# Mutating an antibody Fv against a Bacillota copper chaperone

Target, a copper chaperone from Bacillota: MVKTILKIEGMMCGMCESHINAAIRKHFDVKKVKSSHKKGQTVIVSYEKIDTRALKKVIDETGYTLKSVEQSEDE

Starting Fv: VH: QVQLQESGPGLVKPSQTLSLTCSFSGFSTTIKAVTWGWIRQPSGKGLEWLAHILYDGDTFYNPSLKSRLTISKDTSKNQVSLKITSVTAADTAVYFCAHTVHVPPMRSYWGQGTLVTVSS VL: DIQMTQSTSSLSASVGDRVTITCRASQSIDKYLNWYQQKPGKAVKLLIYYASRLASGVPSRFSGSGSGTDYTLTISSLQQEDFATYFCQQNDSYHLTFGQGTKLEIK

Predicted complex (target, then binder):
């Protein structure tokens, strides 16, 4: 299992969370995704590491700004 | 300058499908954290959110009405449409379209509304 | 659903008065609250977002405050053009909900 934490700027409402979650699920094979506009954060759980450049591209297309990516392996 | 204009049928009979169109102009094409949406207001009552459609085409609906609602966007015509199936008198309202920019500074632009009456 | 309550349905005031309109949420909404102005025959106008941030082009006599469940809109010196209906609206959820509105009338 890989845990990926995104810091995202510009989430100002609950709709923003749903938008980010949907975009991630459309483009990546993930077990869980949860966004919090209050924390400016999206947490992804997946079986394999996700390419950071692909993540940036997907988030840029939503109109929000990806500030940082942290990935860790947890088994 | 962002401008929105609703267009609707005025009068619809019960059990029919209500179709609404909103024409947009003057909006930014570089800001993608945006929604187009529909809100309604029955006479003398509060505002009820119906649906949003996002820049990428994802849709969100009021859970209490979801089975009856369809929102769509035609980017080539700068139009957003709403359909409400199986209408009753409870669907009589002024219908507004709105365009919202969700990144600061937040901006929300509304049309003037169009009255739809559901009556025999 | 997050229910929004504006306990006062109408309020009478005079030009120059200081007016306060209140809004209460059924649960904490962490300042994710907007205020709108509605006049007959005109487009609804966003006044305040994130509880206290003034929208572009809105006069500085308008201000918002609050946190948790309790929020207020204040007009520091009422002008003739401010007679309208005011709605609060939460956007902490994707399911947007509005207060019932407070109509501000000339005394």
């Amino acid at each position: 299992m890989v845990k990926t934490i995104l810091k995202i700027e510009g989430m100002m409402c609950g709709m923003c969370e749903s938008h980010i979650n949907a975009a991630i699920r459309k483009h990546f094979d993930v077990k869980k995704v949860k966004s919090s506009h209050k924390k400016g954060q999206t947490v992804i759980v997946s079986y394999e590491k996700i390419d950071t450049r692909a993540l940036k591209k997907v988030i840029d297309e939503t109109g929000y700004t990806l500030k940082s990516v942290e990935q860790s392996e947890d088994e | 300058q962002v401008q929105l204009q609703e267009s609707g049928p005025g009068l619809v009979k019960p059990s029919q499908t209500l179709s609404l169109t909103c024409s947009f102009s003057g909006f930014s094409t570089t800001i993608k954290a945006v929604t187009w949406g529909w809100i309604r207001q029955p006479s003398g009552k509060g505002l009820e959110w119906l649906a949003h459609i996002l820049y990428d085409g994802d849709t969100f609906y009021n859970p209490s009405l979801k089975s009856r609602l369809t929102i769509s966007k035609d980017t080539s015509k700068n139009q957003v449409s709403l359909k409400i199936t199986s209408v009753t008198a409870a669907d009589t309202a002024v219908y507004f379209c709105a365009h919202t920019v969700h990144v600061p500074p937040m901006r929300s632009y509304w049309g003037q509304g169009t009255l739809v009456t559901v009556s025999s | 659903d997050i229910q929004m309550t504006q306990s006062t349905s109408s309020l009478s005031a005079s030009v120059g008065d200081r007016v306060t309109i209140t809004c209460r949420a059924s649960q904490s909404i962490d300042k994710y609250l907007n205020w709108y102005q509605q006049k007959p025959g005109k487009a609804v106008k966003l006044l305040i977002y994130y509880a206290s941030r003034l929208a572009s082009g809105v006069p500085s006599r308008f201000s918002g405050s609050g946190s948790g469940t309790d929020y207020t809109l204040t007009i520091s010196s009422l002008q003739q053009e401010d007679f309208a209906t005011y709605f609060c609206q939460q956007n902490d959820s994707y399911h947007l909900t509005f207060g019932q509105g407070t109509k501000l009338e000339i005394k």

Numbering is sequential along each chain. Binder residues are labelled heavy or light, and unlabelled residues belong to the target. All structures and binding outcomes are computational estimates, and none has been measured.

The site includes the loop bearing M12 and C13 and the helix carrying G14, M15, C16, S18 and H19. Initially, heavy CDR-H2 covers M15, S18 and H19, while CDR-H3 meets M12, both cysteines and Y64, which CDR-H1 also touches. The light chain contacts M12 through G14 and makes polar interactions with H37 and K38. Each mutant is built from and compared with the incumbent, the best design so far.

## Mutant 1

If the binder undergoes heavy H102V, its complex is predicted to form about as readily. The CDR-H3 histidine lies against C13 and C16, whereas the smaller valine reaches only C16, so its C13 contact appears dispensable. The starting design remains the incumbent.

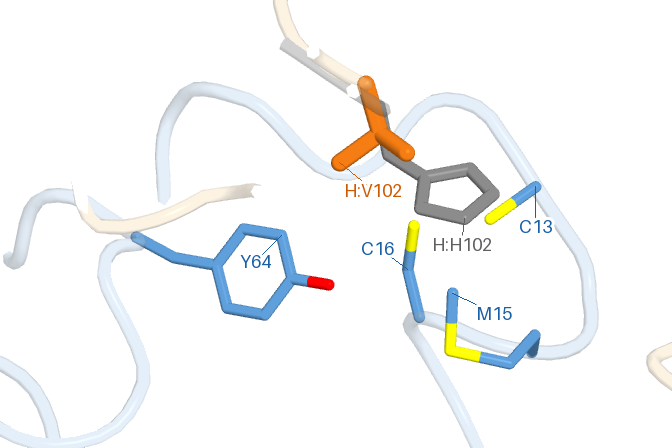
Heavy H102V beside C13, M15, C16 and Y64, with the old side chain gray, the new one orange and target residues blue. The close-ups each come from a single predicted structure, whose polar contacts are dashed; the discussion ignores those that don't recur across predictions.

## Mutant 2

Heavy L54H + heavy P104M + light D30Q + light Y94Q reads as neutral for predicted binding. Heavy H54 and light Q94 add hydrogen bonds to H19 and S18, respectively, and heavy M104 stays on M12. However, both salt bridges to K38 disappear, and heavy positions 54 and 60 leave M15. These gains and losses may cancel.

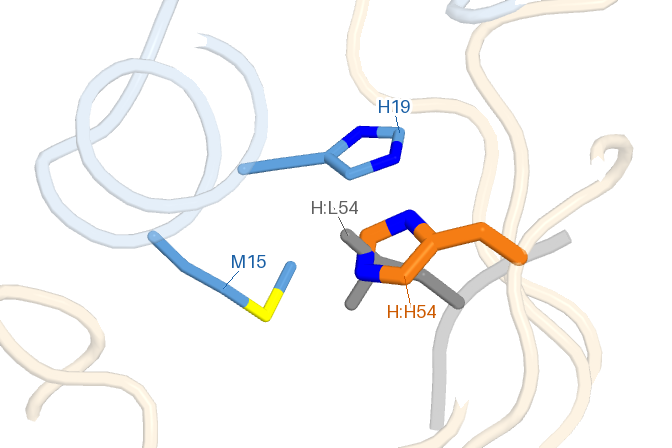
Heavy L54H with M15 and H19.

## Mutant 3

When heavy V103S + light D30Y + light R53Y + light D92W is applied, binding is expected to persist largely unchanged. Heavy S103 hydrogen-bonds to the T62 backbone, and light Y53 rests on M12. The aromatics at light 30 and 92 replace salt bridges with packing against K38, apparently an even trade in this combination.

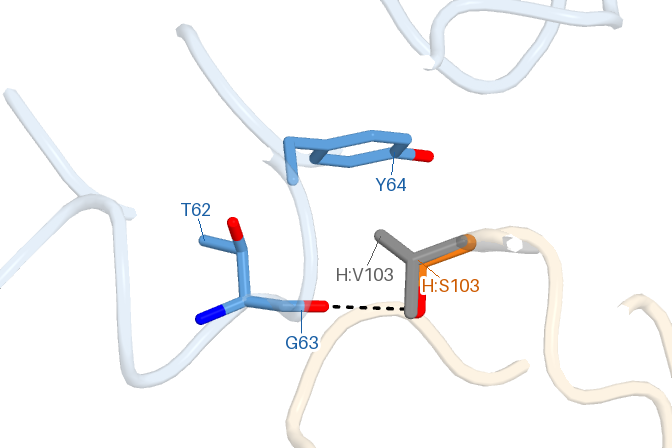
Heavy V103S with T62, G63 and Y64, the old binder overlaid on the new pose.

## Mutant 4

The model suggests that heavy P104A + heavy M106Y + light N91D + light S93D leaves affinity about where it was. In CDR-H3, the alanine gives up M12 while the larger tyrosine reaches C13. Light D91 preserves the asparagine's contacts with C13 and G14, and light D93 loses only a marginal touch on G14.

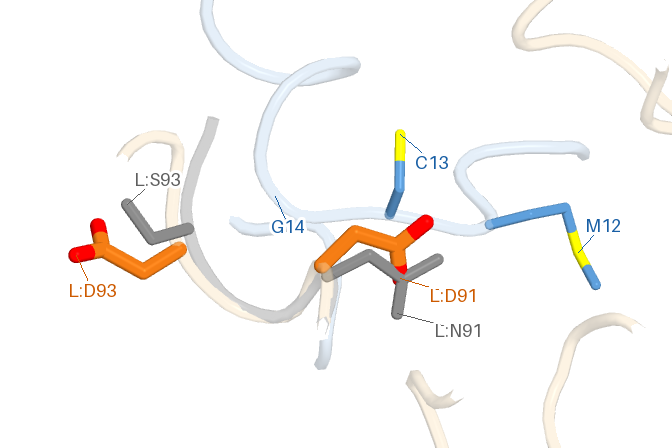
Light N91D + light S93D with M12, C13 and G14.

## Mutant 5

With heavy D58Y, the complex is predicted to form as readily as before. The CDR-H2 tyrosine settles against A22, which the aspartate only grazed. Light D92 gains a backbone hydrogen bond to G14 and heavy H102 loses C13, with no evident net benefit.

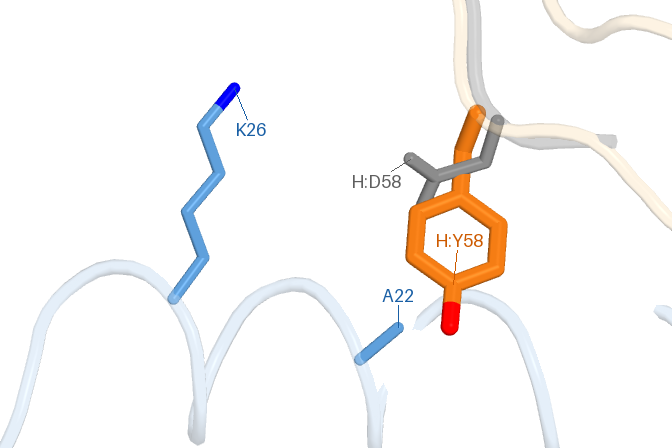
Heavy D58Y with A22 and K26.

## Mutant 6

Heavy F60Y + heavy V103F + light R53V + light D92W amounts to a loss for predicted binding. In the incumbent, heavy F60 covers M15 and S18, heavy V103 meets Y64, and light D92 holds H37 and K38. The mutant cannot be placed reliably, so the cause is unresolved, although a phenylalanine might crowd Y64.

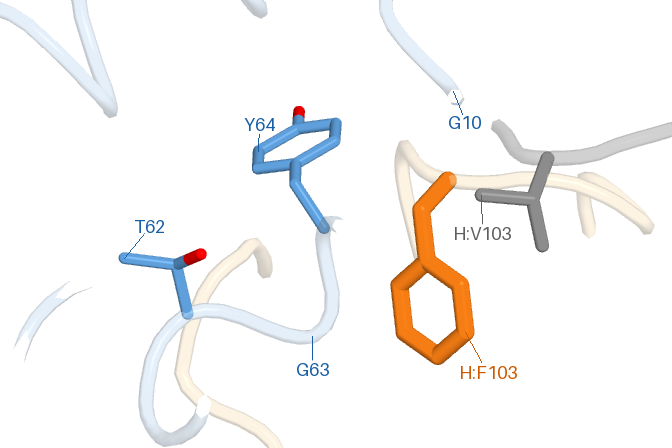
Heavy V103F with G10, T62, G63 and Y64.

## Mutant 7

When heavy H102P is applied, binding is expected to strengthen greatly, and this mutant becomes the incumbent. Proline keeps C16 and drops C13, as valine did, while heavy I31 gains G63. Such small contact changes hardly explain the improvement. Because proline restricts the backbone, it may hold CDR-H3 in a shape that suits the site.

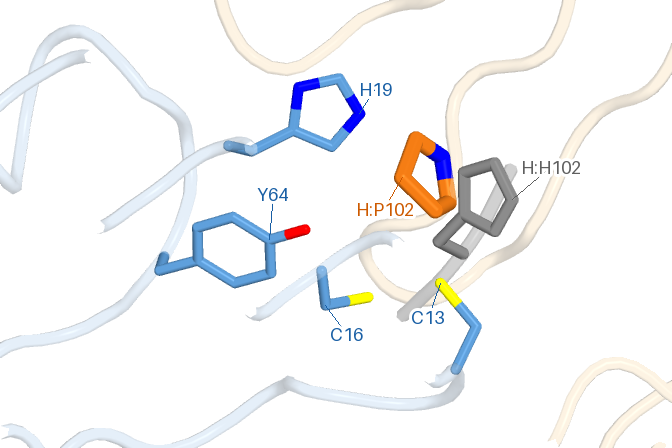
Heavy H102P with C13, C16, H19 and Y64.

## Mutant 8

Modelling suggests that heavy I31L + heavy A33Y + heavy H52E + light N91D leaves affinity far lower, with no dependable bound arrangement. In the incumbent, heavy A33 fits among H19, T62 and Y64 and shares a backbone hydrogen bond with T62. Tyrosine may be too large there, and heavy E52 would put a charge beside nonpolar M15, but neither effect is isolated.

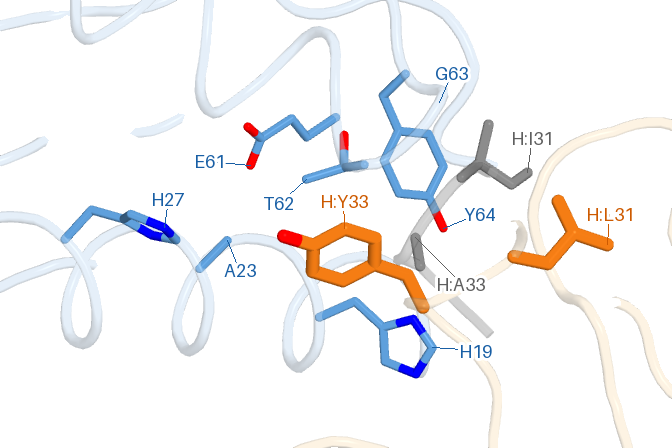
Heavy A33Y + heavy I31L with H19, E61, T62, G63 and Y64.

## Mutant 9

If the binder carries heavy F60Y, its complex is predicted to form about as readily. The ring still covers M15 and S18, and the mutation adds a hydrogen bond to S18. That bond may merely repay the cost of removing water from the hydroxyl. The mutation is not carried forward.

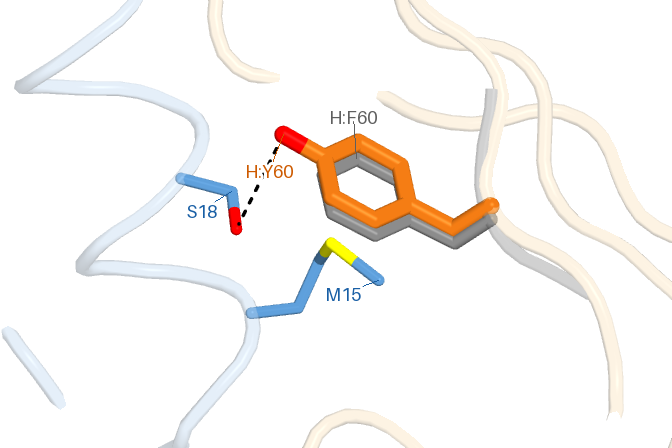
Heavy F60Y with M15 and S18.

## Mutant 10

Heavy M106F is, by prediction, a non-event for binding. Like methionine, this CDR-H3 phenylalanine only brushes M12. Framework residue light Y49 also comes into contact with M12, but the incumbent stands.

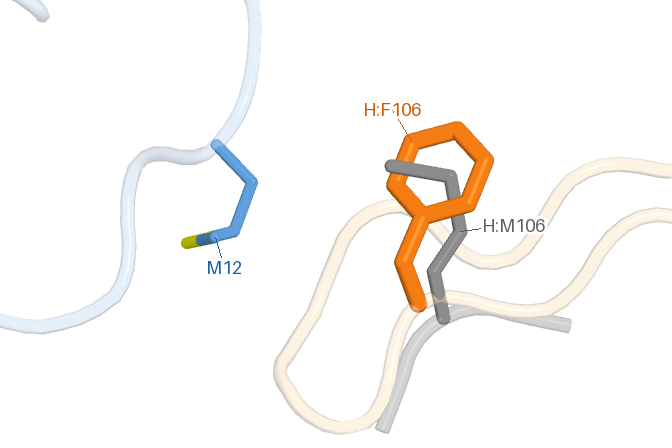
Heavy M106F with M12.

## Mutant 11

When heavy A33H + heavy V34H + heavy T35Q + heavy P104V is applied, binding is expected to weaken sharply. The binder shifts: heavy H33 leaves H19 and T62 for G63, heavy K32 loses its backbone hydrogen bond to E61, and heavy V104 keeps M12 but not G10. New contacts, including a hydrogen bond from heavy D56 to H19, do not compensate. The bulkier CDR-H1 plausibly no longer fits its original position.

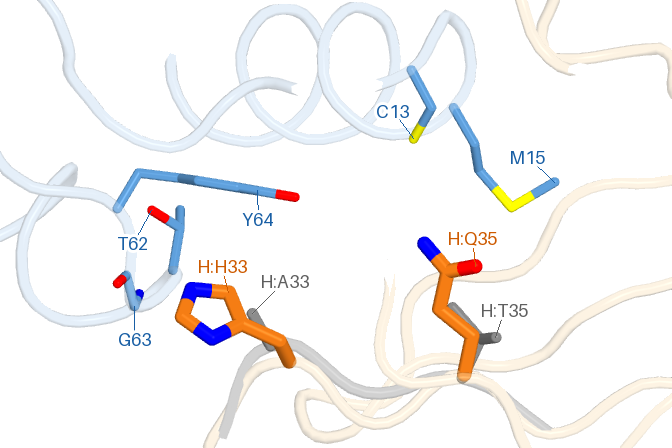
Heavy A33H + heavy T35Q with C13, M15, T62, G63 and Y64, the old binder overlaid on the new pose.

## Mutant 12

The model suggests that light N91D leaves affinity lower than before. This CDR-L3 residue retains its C13 packing and backbone hydrogen bond to G14, so contacts do not explain the loss. Partly burying a negative charge may be costly, a penalty that the different background of mutant 4 could have masked.

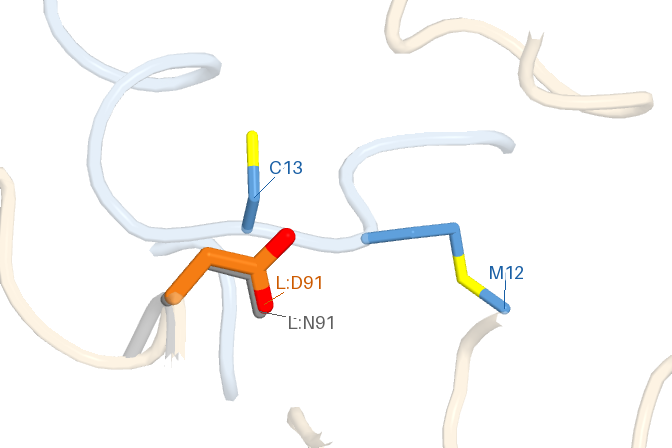
Light N91D with M12 and C13.

## Mutant 13

With heavy T35H + heavy V103M + heavy P104Q + light D92L, the complex is predicted to form far less readily. Longer, flexible side chains replace heavy V103, on G63 and Y64, and heavy P104, on G10 and M12. Leucine also cannot reproduce the salt bridge from light D92 to K38. Any mutation could contribute, as the new geometry is too uncertain to interpret.

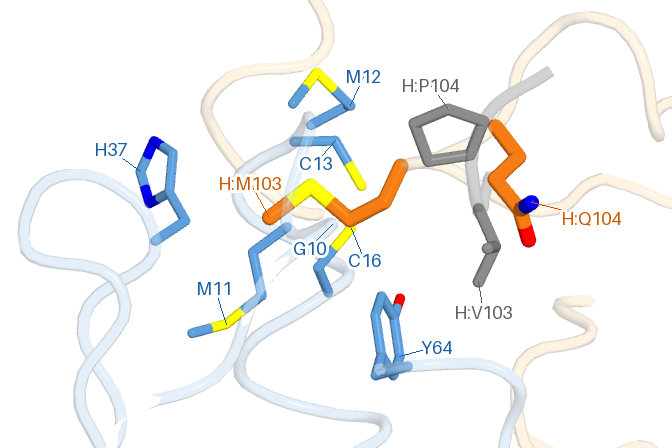
Heavy V103M + heavy P104Q with G10, M12, C13 and Y64, the mutant overlaid on the incumbent's pose.

## Mutant 14

Heavy I31V + heavy W36D + heavy P102H + heavy M106W comes out roughly even for predicted binding. The restored histidine touches C13, M15 and H19, hydrogen-bonding to H19 and, through its backbone, to Y64. Heavy W106 spans M12 and C13, heavy V31 adds T62, and heavy position 36 stays off the target. These gains may offset losing the proline, which the incumbent keeps.

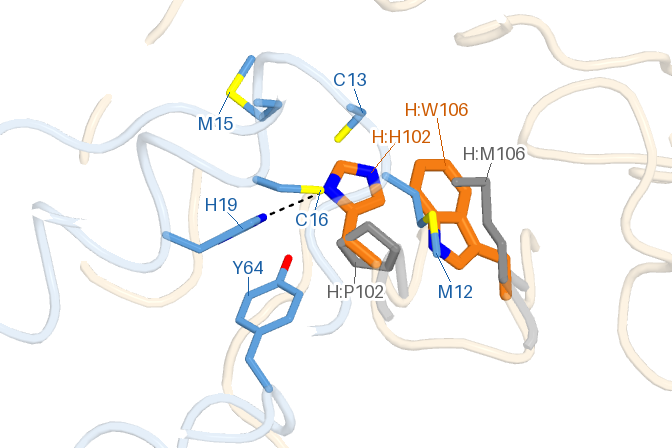
Heavy P102H + heavy M106W with M12, C13, M15, C16, H19 and Y64.

## Mutant 15

When heavy P102Y is applied, binding is expected to weaken greatly. Tyrosine reaches C13, M15 and H19 as well as C16, but heavy I31 loses G63 and heavy L54 loses M15. The large ring may displace neighbouring loops while sacrificing proline's rigidity, so wider contact at one position need not improve the whole interface.

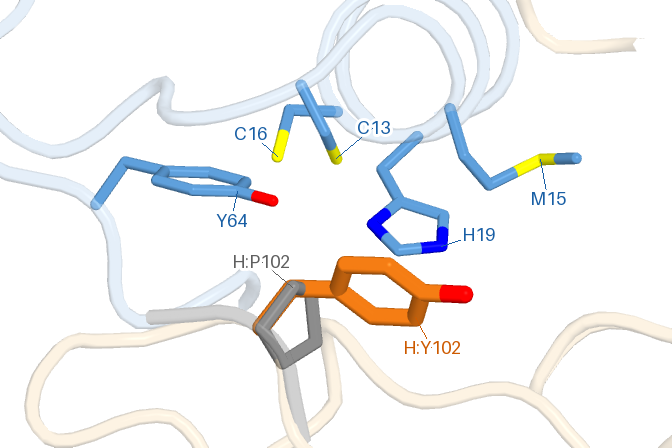
Heavy P102Y with C13, M15, C16, H19 and Y64.

## Mutant 16

Modelling suggests that heavy A33V + heavy V34I + heavy Y55E + heavy M106F leaves affinity higher, and all four mutations enter the incumbent. Heavy V33 brings more nonpolar surface to H19, T62 and Y64, and heavy F106 now rests on M12. Heavy I34 only skims H19, and heavy E55 makes no lasting contact.

CDR-H1 gives up its backbone hydrogen bonds to E61 and T62 and its contact with G63. In return, heavy T35 hydrogen-bonds to H19, while heavy P102 meets H19 and bonds to Y64 through its backbone. A better fit around these two target residues may explain the gain, but no single mutation can be credited, and heavy M106F alone was neutral.

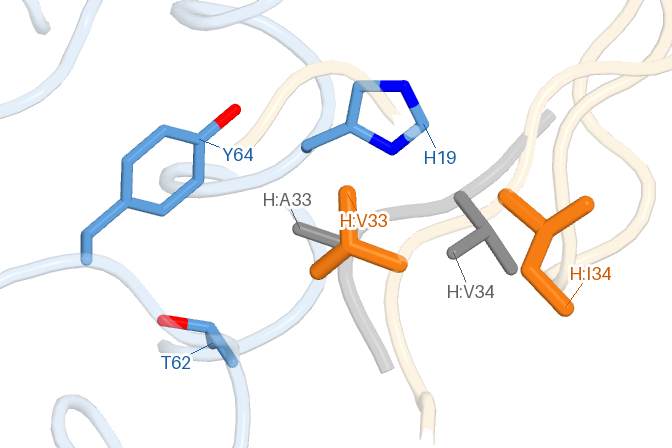
Heavy A33V + heavy V34I with H19, T62 and Y64.

## Mutant 17

If the binder undergoes heavy V33T + heavy T35Q + light D30E + light Y94V, its complex is predicted to form far less readily. Heavy positions 33, 35 and 102 all lose H19, and heavy P102 trades its Y64 hydrogen bond for contact with the cysteines. Light E30 touches K38 without a salt bridge, while light V94 stays on M15. Disruption around H19 is a likely contributor, and the incumbent stands.

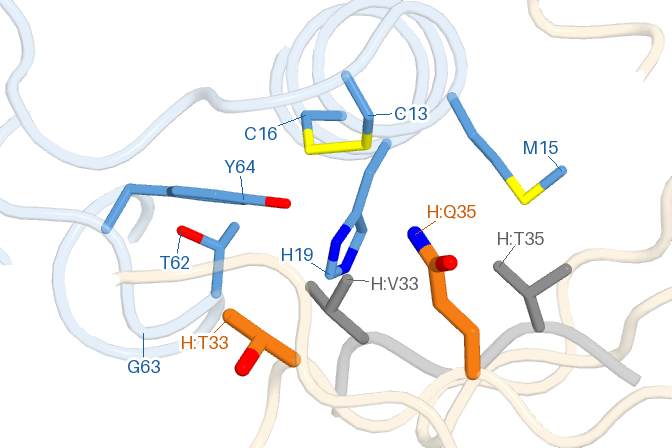
Heavy V33T + heavy T35Q with M15, H19, T62, G63 and Y64.

## Final design

The best design is mutant 16, which carries heavy A33V + heavy V34I + heavy Y55E + heavy H102P + heavy M106F. Its interface is confidently modelled, and its predicted binding is far better than the starting design's.

Final Fv: VH: QVQLQESGPGLVKPSQTLSLTCSFSGFSTTIKVITWGWIRQPSGKGLEWLAHILEDGDTFYNPSLKSRLTISKDTSKNQVSLKITSVTAADTAVYFCAHTVPVPPFRSYWGQGTLVTVSS VL: DIQMTQSTSSLSASVGDRVTITCRASQSIDKYLNWYQQKPGKAVKLLIYYASRLASGVPSRFSGSGSGTDYTLTISSLQQEDFATYFCQQNDSYHLTFGQGTKLEIK

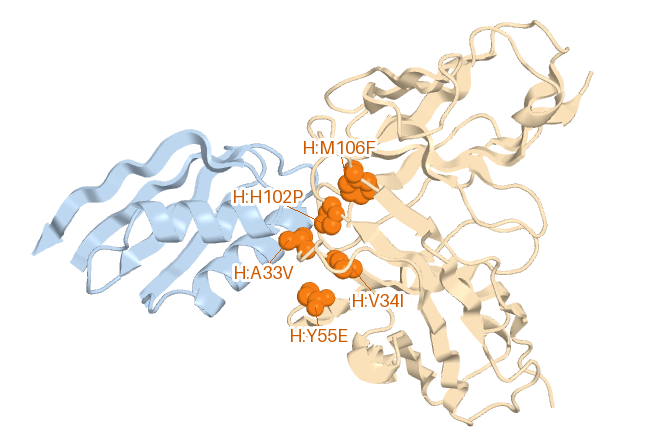
The final complex, with the target pale blue, the binder pale orange and side chains that differ from the start as orange spheres.

## What the predictions favor

The predictions favor compact residues around H19 and Y64: proline at heavy 102, the clearest single gain, a small nonpolar side chain at heavy 33, and threonine at heavy 35 to hydrogen-bond to H19. Heavy V103 completes the packing on Y64.

The target's methionines suit nonpolar and aromatic partners. Heavy P104, heavy F106, light Y32 and light Y49 surround M12, while heavy H52, heavy L54, heavy F60 and light Y94 cover M15. Neutral light N91 is preferred beside C13 and G14. Aspartates at light 30 and 92 pair with K38, although aromatics are tolerated there in one combination.

The changes to avoid are tyrosine at heavy 102 and aspartate at light 91, each unfavorable alone. Bulky residues at heavy 33, 35 and 103 are also suspect, though they appear only in combinations. Extra contacts with S18 or A22 bring no clear predicted benefit.